A binder to this site on the Pseudomonas carbon storage regulator faces a chemically mixed surface: nonpolar side chains and polar backbone groups along the strands, acidic loops, and a short helix that sets leucine and tryptophan beside a glutamate. The binder here is a nanobody (VHH). All structures and binding outcomes are computed rather than measured.

Target sequence: MPLVLTRRSGESLFLHMHPDADQAQLLKKLATTGIEIRLGEITGSQARIHISAPDDISVQREELLWK

Starting nanobody: DVQLVESGGGLVQAGGSLRVSCAASGRTSSIISEGWFRQAPGKEREFVAAILVFIGRTYYADSVKGRFTISRDSAKNTVYLQMNSLKPEDTAVYYCAAIALPRKAYYSEDNGYVYWGQGTQVTVSS

In silico complex, binder last:
């Protein structure tokens, strides 16, 4: 399922394989359909980021991983 | 789930050094970030340092930059905080904390430090 979130200049997203993932199946999905990251609408200082990835891939905003 | 146990706290003279450790057990493969917080009497708990498990990027509170170093031994599931040039204001209970991937969430805005240790006391005398 596509995920849509916003980033400002200098802000990161991290993609991690979930530890419970079937690694062989995930590698096959990556080798065939892959991951799409699409820059969408830019409004002021924010950009919409569209991510389509297997659901065994966790998407995390950097600032939520500390502090 | 995940259990965190701190160790290595104690009494140290100002200017001295101390290393505290945080051993993780249980569902440790889900941990994506580990960090240290501290709380002095009468104060709110404050962020000290964090390390991202997979890429090793580190973050520090301004008050400890250049003096404290966070590191991780993945084979032991243990995170360390090396504290150098200690000051009396570093006196606090130091807590280890972890952020884990949710079991089924593809994305979560509620990823915060969910797992906490019991704390280890660090006292810096003048």
């Amino acid at each position: 399922m596509p995920l849509v979130l916003t980033r400002r200049s200098g802000e990161s997203l991290f993609l991690h394989m979930h530890p419970d993932a079937d690694q062989a199946q995930l590698l096959k999905k990556l080798a065939t359909t892959g991951i799409e990251i699409r820059l969408g609408e830019i409004t002021g200082s924010q950009a919409r980021i569209h991510i389509s990835a297997p659901d065994d891939i966790s998407v995390q905003r950097e600032e939520l991983l500390w502090k | 789930d995940v259990q965190l146990v701190e160790s290595g706290g104690g009494l140290v003279q100002a200017g001295g050094s101390l290393r505290v450790s945080c051993a993780a057990s249980g569902r440790t493969s889900s941990i994506i970030s580990e960090g240290w917080f501290r709380q002095a009497p009468g104060k709110e708990r404050e962020f000290v340092a964090a390390i991202l498990v997979f890429i090793g990027r580190t973050y520090y509170a301004d008050s400890v930059k250049g003096r404290f170093t966070i590191s991780r031994d993945s084979a032991k599931n243990t995170v360390y905080l090396q504290m150098n040039s200690l000051k009396p204001e570093d006196t606090a209970v130091y807590y280890c904390a972890a952020i884990a991937l949710p079991r089924k969430a593809y994305y979560s805005e509620d990823n915060g430090y969910v797992y906490w240790g019991q704390g280890t006391q660090v006292t810096v005398s003048s």

Numbering is sequential along each chain and follows no antibody scheme. Initially, binder F47, A50, L52, Y59, I99 and Y113 gather around L65 and W66 of the target helix, while Y107 in CDR3 lies against the strands. Binder R27, R57 and E109 form salt bridges with target D20, E62 and R61, respectively. Each variant is compared with the best design so far, called the parent, and its replacements are kept only if predicted binding improves.

In F54S/P102V, the original CDR2 phenylalanine rests against target H16, and the CDR3 proline makes a backbone hydrogen bond to target H18. The pair is predicted to help binding and becomes the parent. S54 only grazes target F14 and H16, V102 only grazes H18, and binder N111 loses its hydrogen bond to target Q60. These sparser contacts do not explain the gain, and neither replacement can be credited alone.

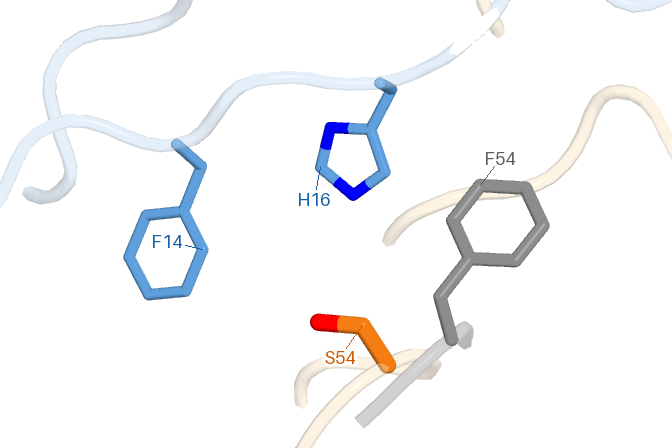
F54S beside target F14 and H16, with the old side chain gray, the new one orange and target residues blue. In every panel, a dashed line is a polar contact in that particular model; the text goes by what most predictions agree on, which may be fewer bonds.

I32V/K104F/Y106D alters CDR1 and CDR3. In the parent, I32 touches target H16, Q60 and L65, K104 has no persistent partner, and Y106 hydrogen-bonds to the backbone of target M1. The variant is expected to bind more strongly than the parent, and all three replacements are kept. F104 nestles among target L3, I51, S52, A53, D55 and V59, and its backbone pairs with those of D55 and I57. V32 retains L65, while D106 has no lasting contact. Burial of a phenyl ring beside backbone hydrogen bonds is a plausible source of the gain, although K104F is not tested alone.

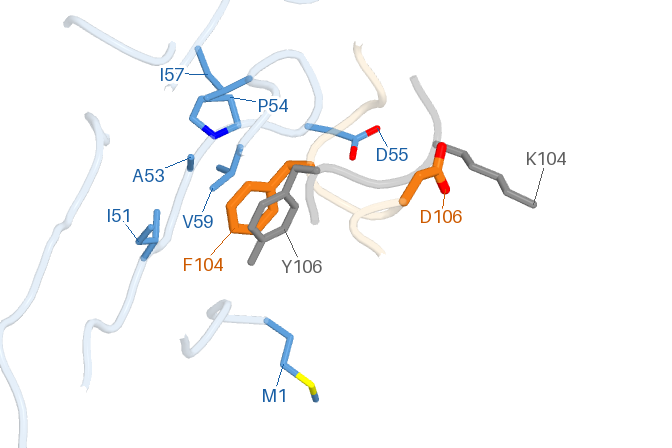
K104F and Y106D near target M1, I51, A53, D55, I57 and V59, with the old binder laid onto the new pose.

Y59I replaces a CDR2 tyrosine that lies against target E62 and W66 and hydrogen-bonds to E62. The result is a looser predicted binder than the parent. I59 reaches target L65 and W66 but cannot bond to E62, and binder S33 loses its hydrogen bond to the L65 backbone. New hydrogen bonds from CDR3 apparently do not compensate, suggesting that position 59 benefits from a polar group as well as nonpolar bulk.

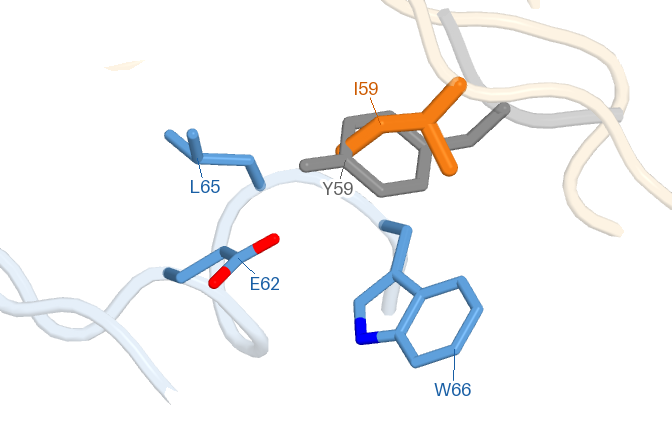
Y59I with target E62, L65 and W66.

Y107L/N111G changes two CDR3 residues. Y107 covers target L3, L5 and V59 and hydrogen-bonds to R61, whereas N111 just brushes target L64. The computed effect on binding is strongly unfavorable. The variant cannot be placed reliably on the target, so its contacts are unknown. Leucine lacks the ring and hydroxyl of tyrosine, and glycine may loosen the loop; either could contribute.

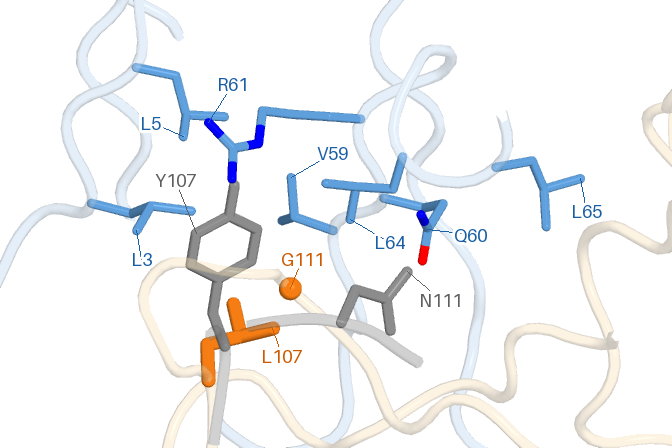
Y107L/N111G with target L3, L5, V59, R61 and L64.

Y113M exchanges a CDR3 tyrosine in only light contact with target L65, W66 and K67. The predicted outcome is a large loss of affinity. M113 holds no stable contact, and binder V32 separates from target L65. Such modest changes hardly account for the size of the loss, so the ring may also support the shape of CDR3.

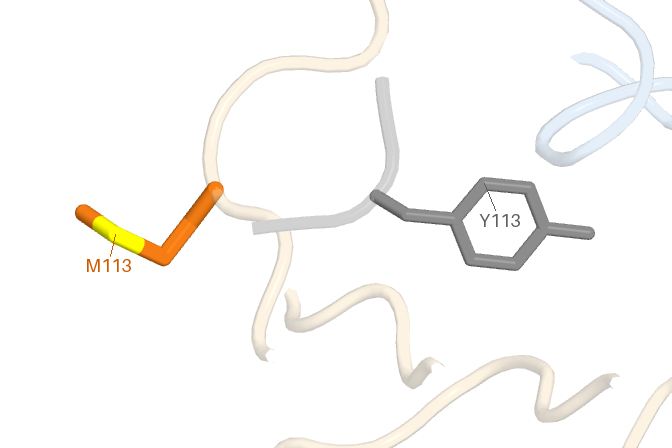
Y113M with the old binder laid onto the new pose and no target residue near enough to draw.

L52I/F104Y/Y107S involves L52, which sits against target F14 and L65, and the two CDR3 rings that share target L3 and V59. The combination is predicted to hurt binding severely. I52 keeps both partners, but Y104 and S107 leave their sites and merely skim target H18 and L64, respectively. Binder A105 also loses its backbone hydrogen bond to target D55. The damage therefore seems to lie in CDR3, though it cannot be assigned to one replacement.

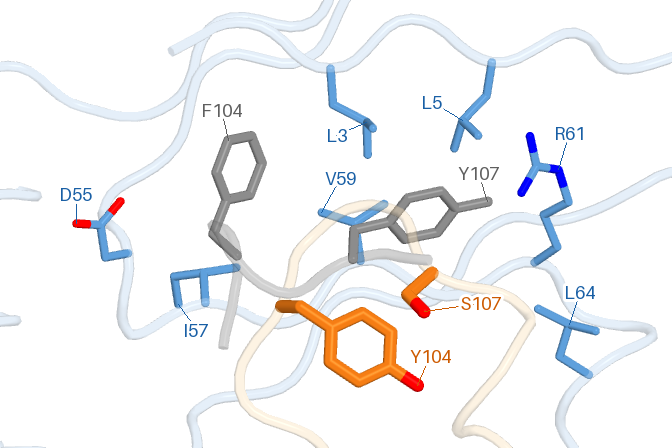
F104Y and Y107S with target L3, L5, D55, I57, V59, R61 and L64.

In R57Y/A100S/F104Y, the parent's R57 forms a salt bridge with target E62, A100 lightly touches target Q60, and F104 occupies its site by target I51 and V59. This variant is expected to bind far less strongly than the parent. No dependable complex emerges. Losing the charge pair and adding a hydroxyl to a largely nonpolar site are both possible causes.

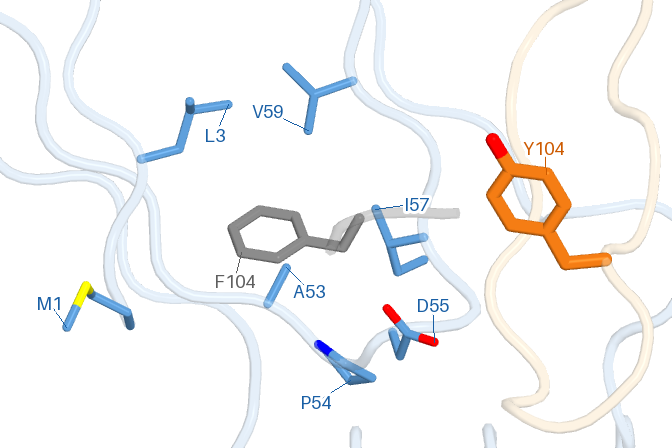
F104Y near target M1, L3, A53, D55, I57 and V59, with the variant laid onto the parent's pose.

S30L enlarges a CDR1 serine that scarcely reaches target P19. The resulting nanobody is modelled as a tighter binder and becomes the parent. L30 and its neighbor S29 both settle against P19, whose nonpolar ring plausibly suits leucine better than serine. Contacts also shift at the helix, where target L65 gains binder A50 and Y59 but loses V32 and the hydrogen bond from S33.

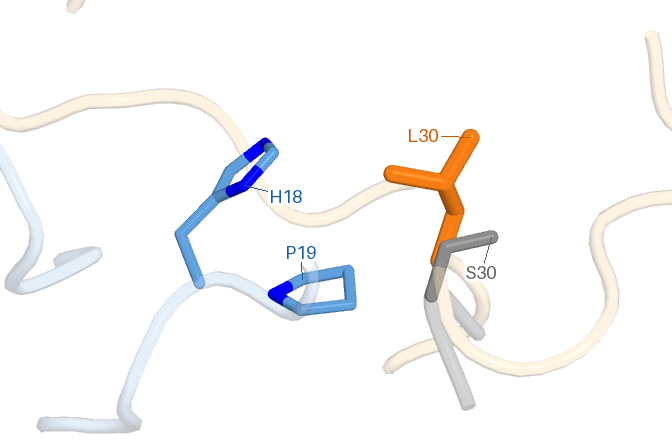
S30L with target H18 and P19.

L30S/V114D restores serine at the position facing target P19 and replaces a CDR3 valine that has no regular target contact. The prediction for binding is strongly unfavorable. S30 only brushes P19, S29 withdraws from it, and binder A50 and I99 lose target L65 and L64, respectively. Undoing the leucine contact probably explains part of the loss. A new charge at 114 may also disturb the base of CDR3.

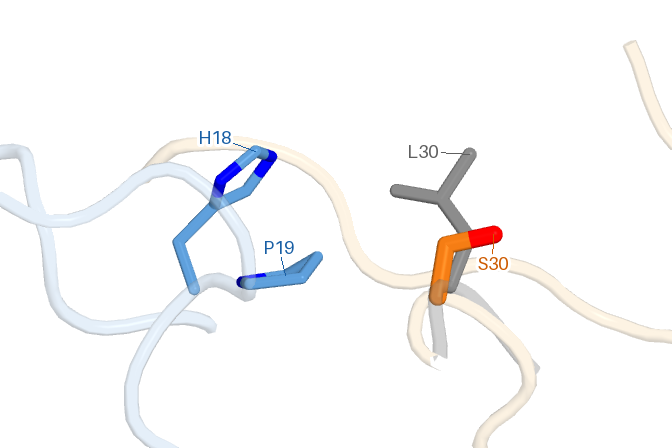
L30S with target H18 and P19.

S33V puts a branched side chain in place of a CDR1 serine lying against target L65. A large loss of affinity is predicted. The bound arrangement is too uncertain to read, but one interpretation is that this position needs the small size or the hydroxyl of serine, even beside a nonpolar partner.

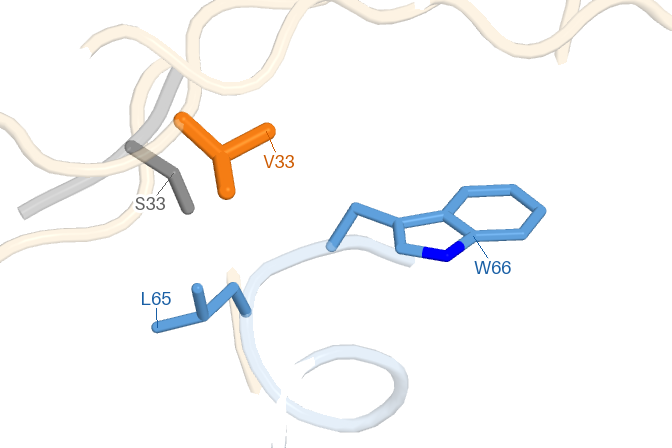
S33V with target L65 and W66.

V102H changes a CDR3 residue that hydrogen-bonds through its backbone to target S58. The replacement is computed to hurt binding greatly. H102 keeps that bond, yet contacts disappear elsewhere: binder F37 with target K67, binder Y59 with target L65, and the hydrogen bond from binder S54 to target H16. Nothing local explains the loss; histidine may alter how the loop seats the nanobody.

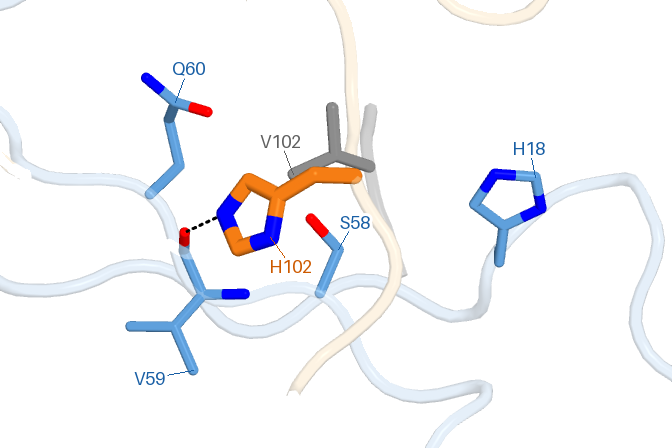
V102H with target H18, S58, V59 and Q60.

S33M/L101H/R103E spans CDR1 and CDR3. S33 touches target L65, L101 lies among target H16, P19 and S58, and R103 contacts target H18 and D55 while forming a salt bridge with D56. The variant is predicted to bind much more weakly than the parent, and its placement is unreliable. Glutamate could be repelled by the two aspartates, histidine could fit the leucine site poorly, and methionine could crowd position 33, as valine may.

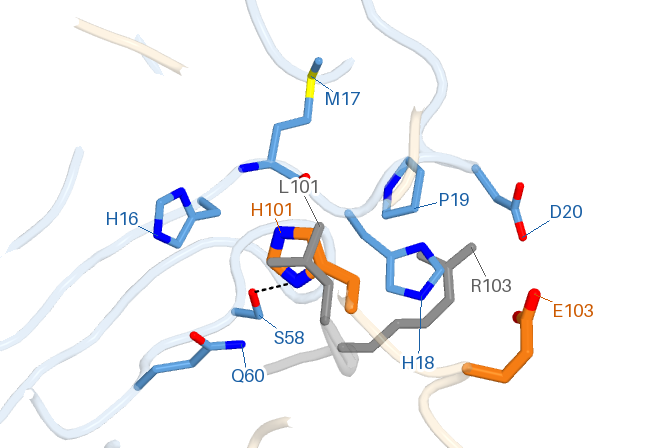
L101H and R103E with target H16, H18, P19, D20 and S58.

S29M/I55M introduces methionines where S29 rests on target P19 and I55 makes glancing contact with target F14. The product is a looser binder than the parent in the prediction. M29 retains P19 and M55 engages F14 more fully, so the contacts offer no explanation. The cost of ordering two flexible side chains is one possibility.

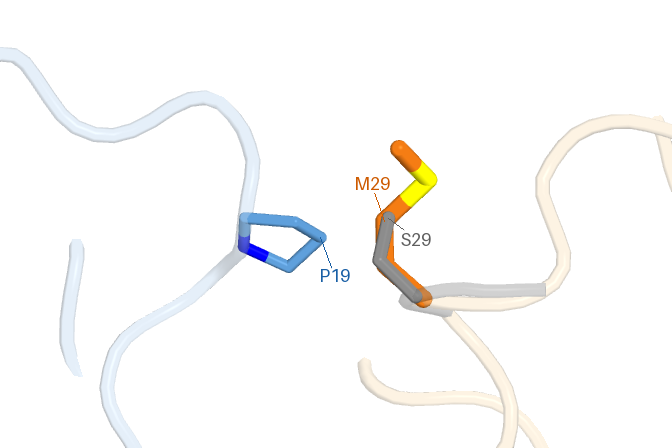
S29M with target P19.

L101I/F104Y alters the leucine beside target H16, P19 and S58, and the phenylalanine whose partners include target L3, I51 and V59. The modelled effect on binding is highly unfavorable. I101 now touches H16 and H18. Y104 preserves the backbone pairing with target D55 and I57, but gives up L3, I51 and V59 and hydrogen-bonds to the M1 backbone. Its hydroxyl may draw the ring off the nonpolar surface. This fits all three variants containing F104Y, although each carries other replacements.

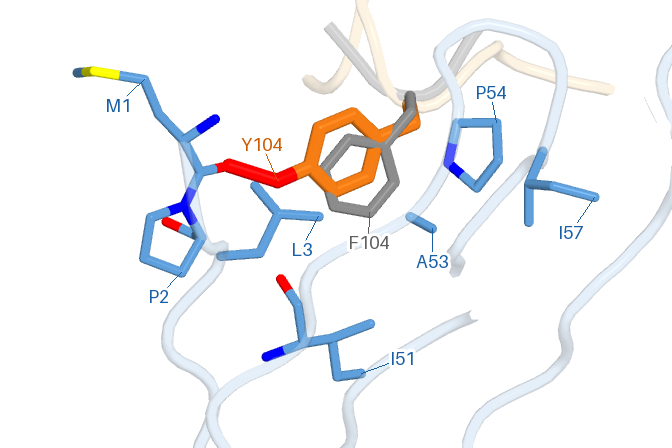
F104Y with target M1, L3, I51, A53 and I57.

Y59F removes only the hydroxyl from a tyrosine that contacts target E62, L65 and W66 and hydrogen-bonds to E62. The predicted outcome is a loss of affinity. F59 keeps all three packing partners and lacks just the hydrogen bond. Together with Y59I, this suggests that the bond to the carboxylate contributes in its own right.

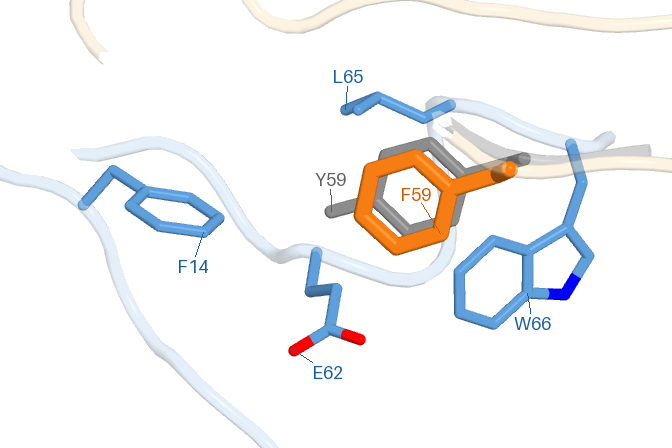
Y59F with target F14, E62, L65 and W66.

Y59V/R103Y/A105S changes that same tyrosine, the arginine paired with target D56, and an alanine whose backbone bonds to target D55. Together the replacements are predicted to hurt binding severely. V59 retains only target W66, and Y103 stays against target H18 and D55 without the salt bridge. S105 adds a hydrogen bond to D55, which apparently cannot offset the reduced packing and the lost polar links to E62 and D56.

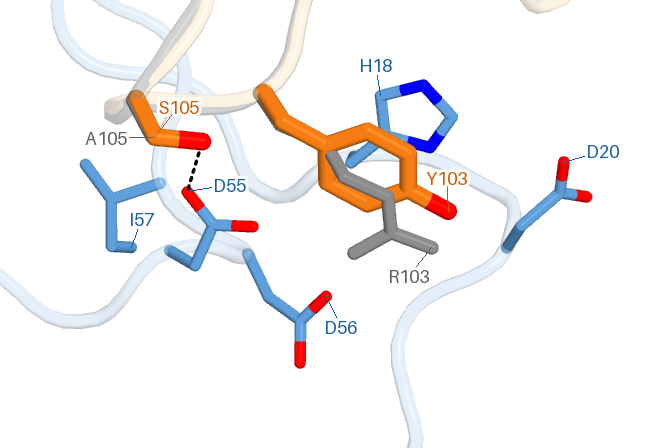
R103Y and A105S with target H18, D20, D55, D56 and I57.

The best design overall is the parent established by S30L. It carries S30L/I32V/F54S/P102V/K104F/Y106D, has a confidently modelled interface, and is predicted to bind far better than the starting nanobody.

Final sequence: DVQLVESGGGLVQAGGSLRVSCAASGRTSLIVSEGWFRQAPGKEREFVAAILVSIGRTYYADSVKGRFTISRDSAKNTVYLQMNSLKPEDTAVYYCAAIALVRFADYSEDNGYVYWGQGTQVTVSS

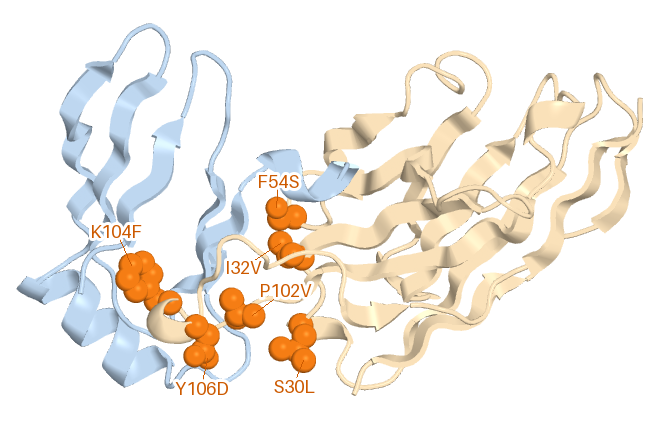
The whole final complex, with the target pale blue, the binder pale orange and side chains that differ from the start as orange spheres.

The predictions favor a binder that covers the target's nonpolar patches while pairing with the polar groups around them. Along the strands, this means phenylalanine at binder position 104 against target L3, I51 and V59, with backbone bonds to D55 and I57, and tyrosine at 107 spanning L3, L5, V59 and R61. At the helix, it means tyrosine at 59, whose ring meets target L65 and W66 while its hydroxyl reaches E62, along with serine at 33 and tyrosine at 113. Leucine at 30 suits target P19, and valine is preferred to histidine at 102. The favored design also keeps leucine at 101 and arginines at 57 and 103 opposite target E62 and D56, though the evidence for these, as for 104 and 107, comes from combined replacements.

The predictions argue against adding a hydroxyl at 104 or removing one at 59, enlarging 33, giving up the rings at 107 or 113, and removing positive charge opposite the acidic residues. They also caution against treating a lightly contacting residue as free to change, or a new contact as a sure gain.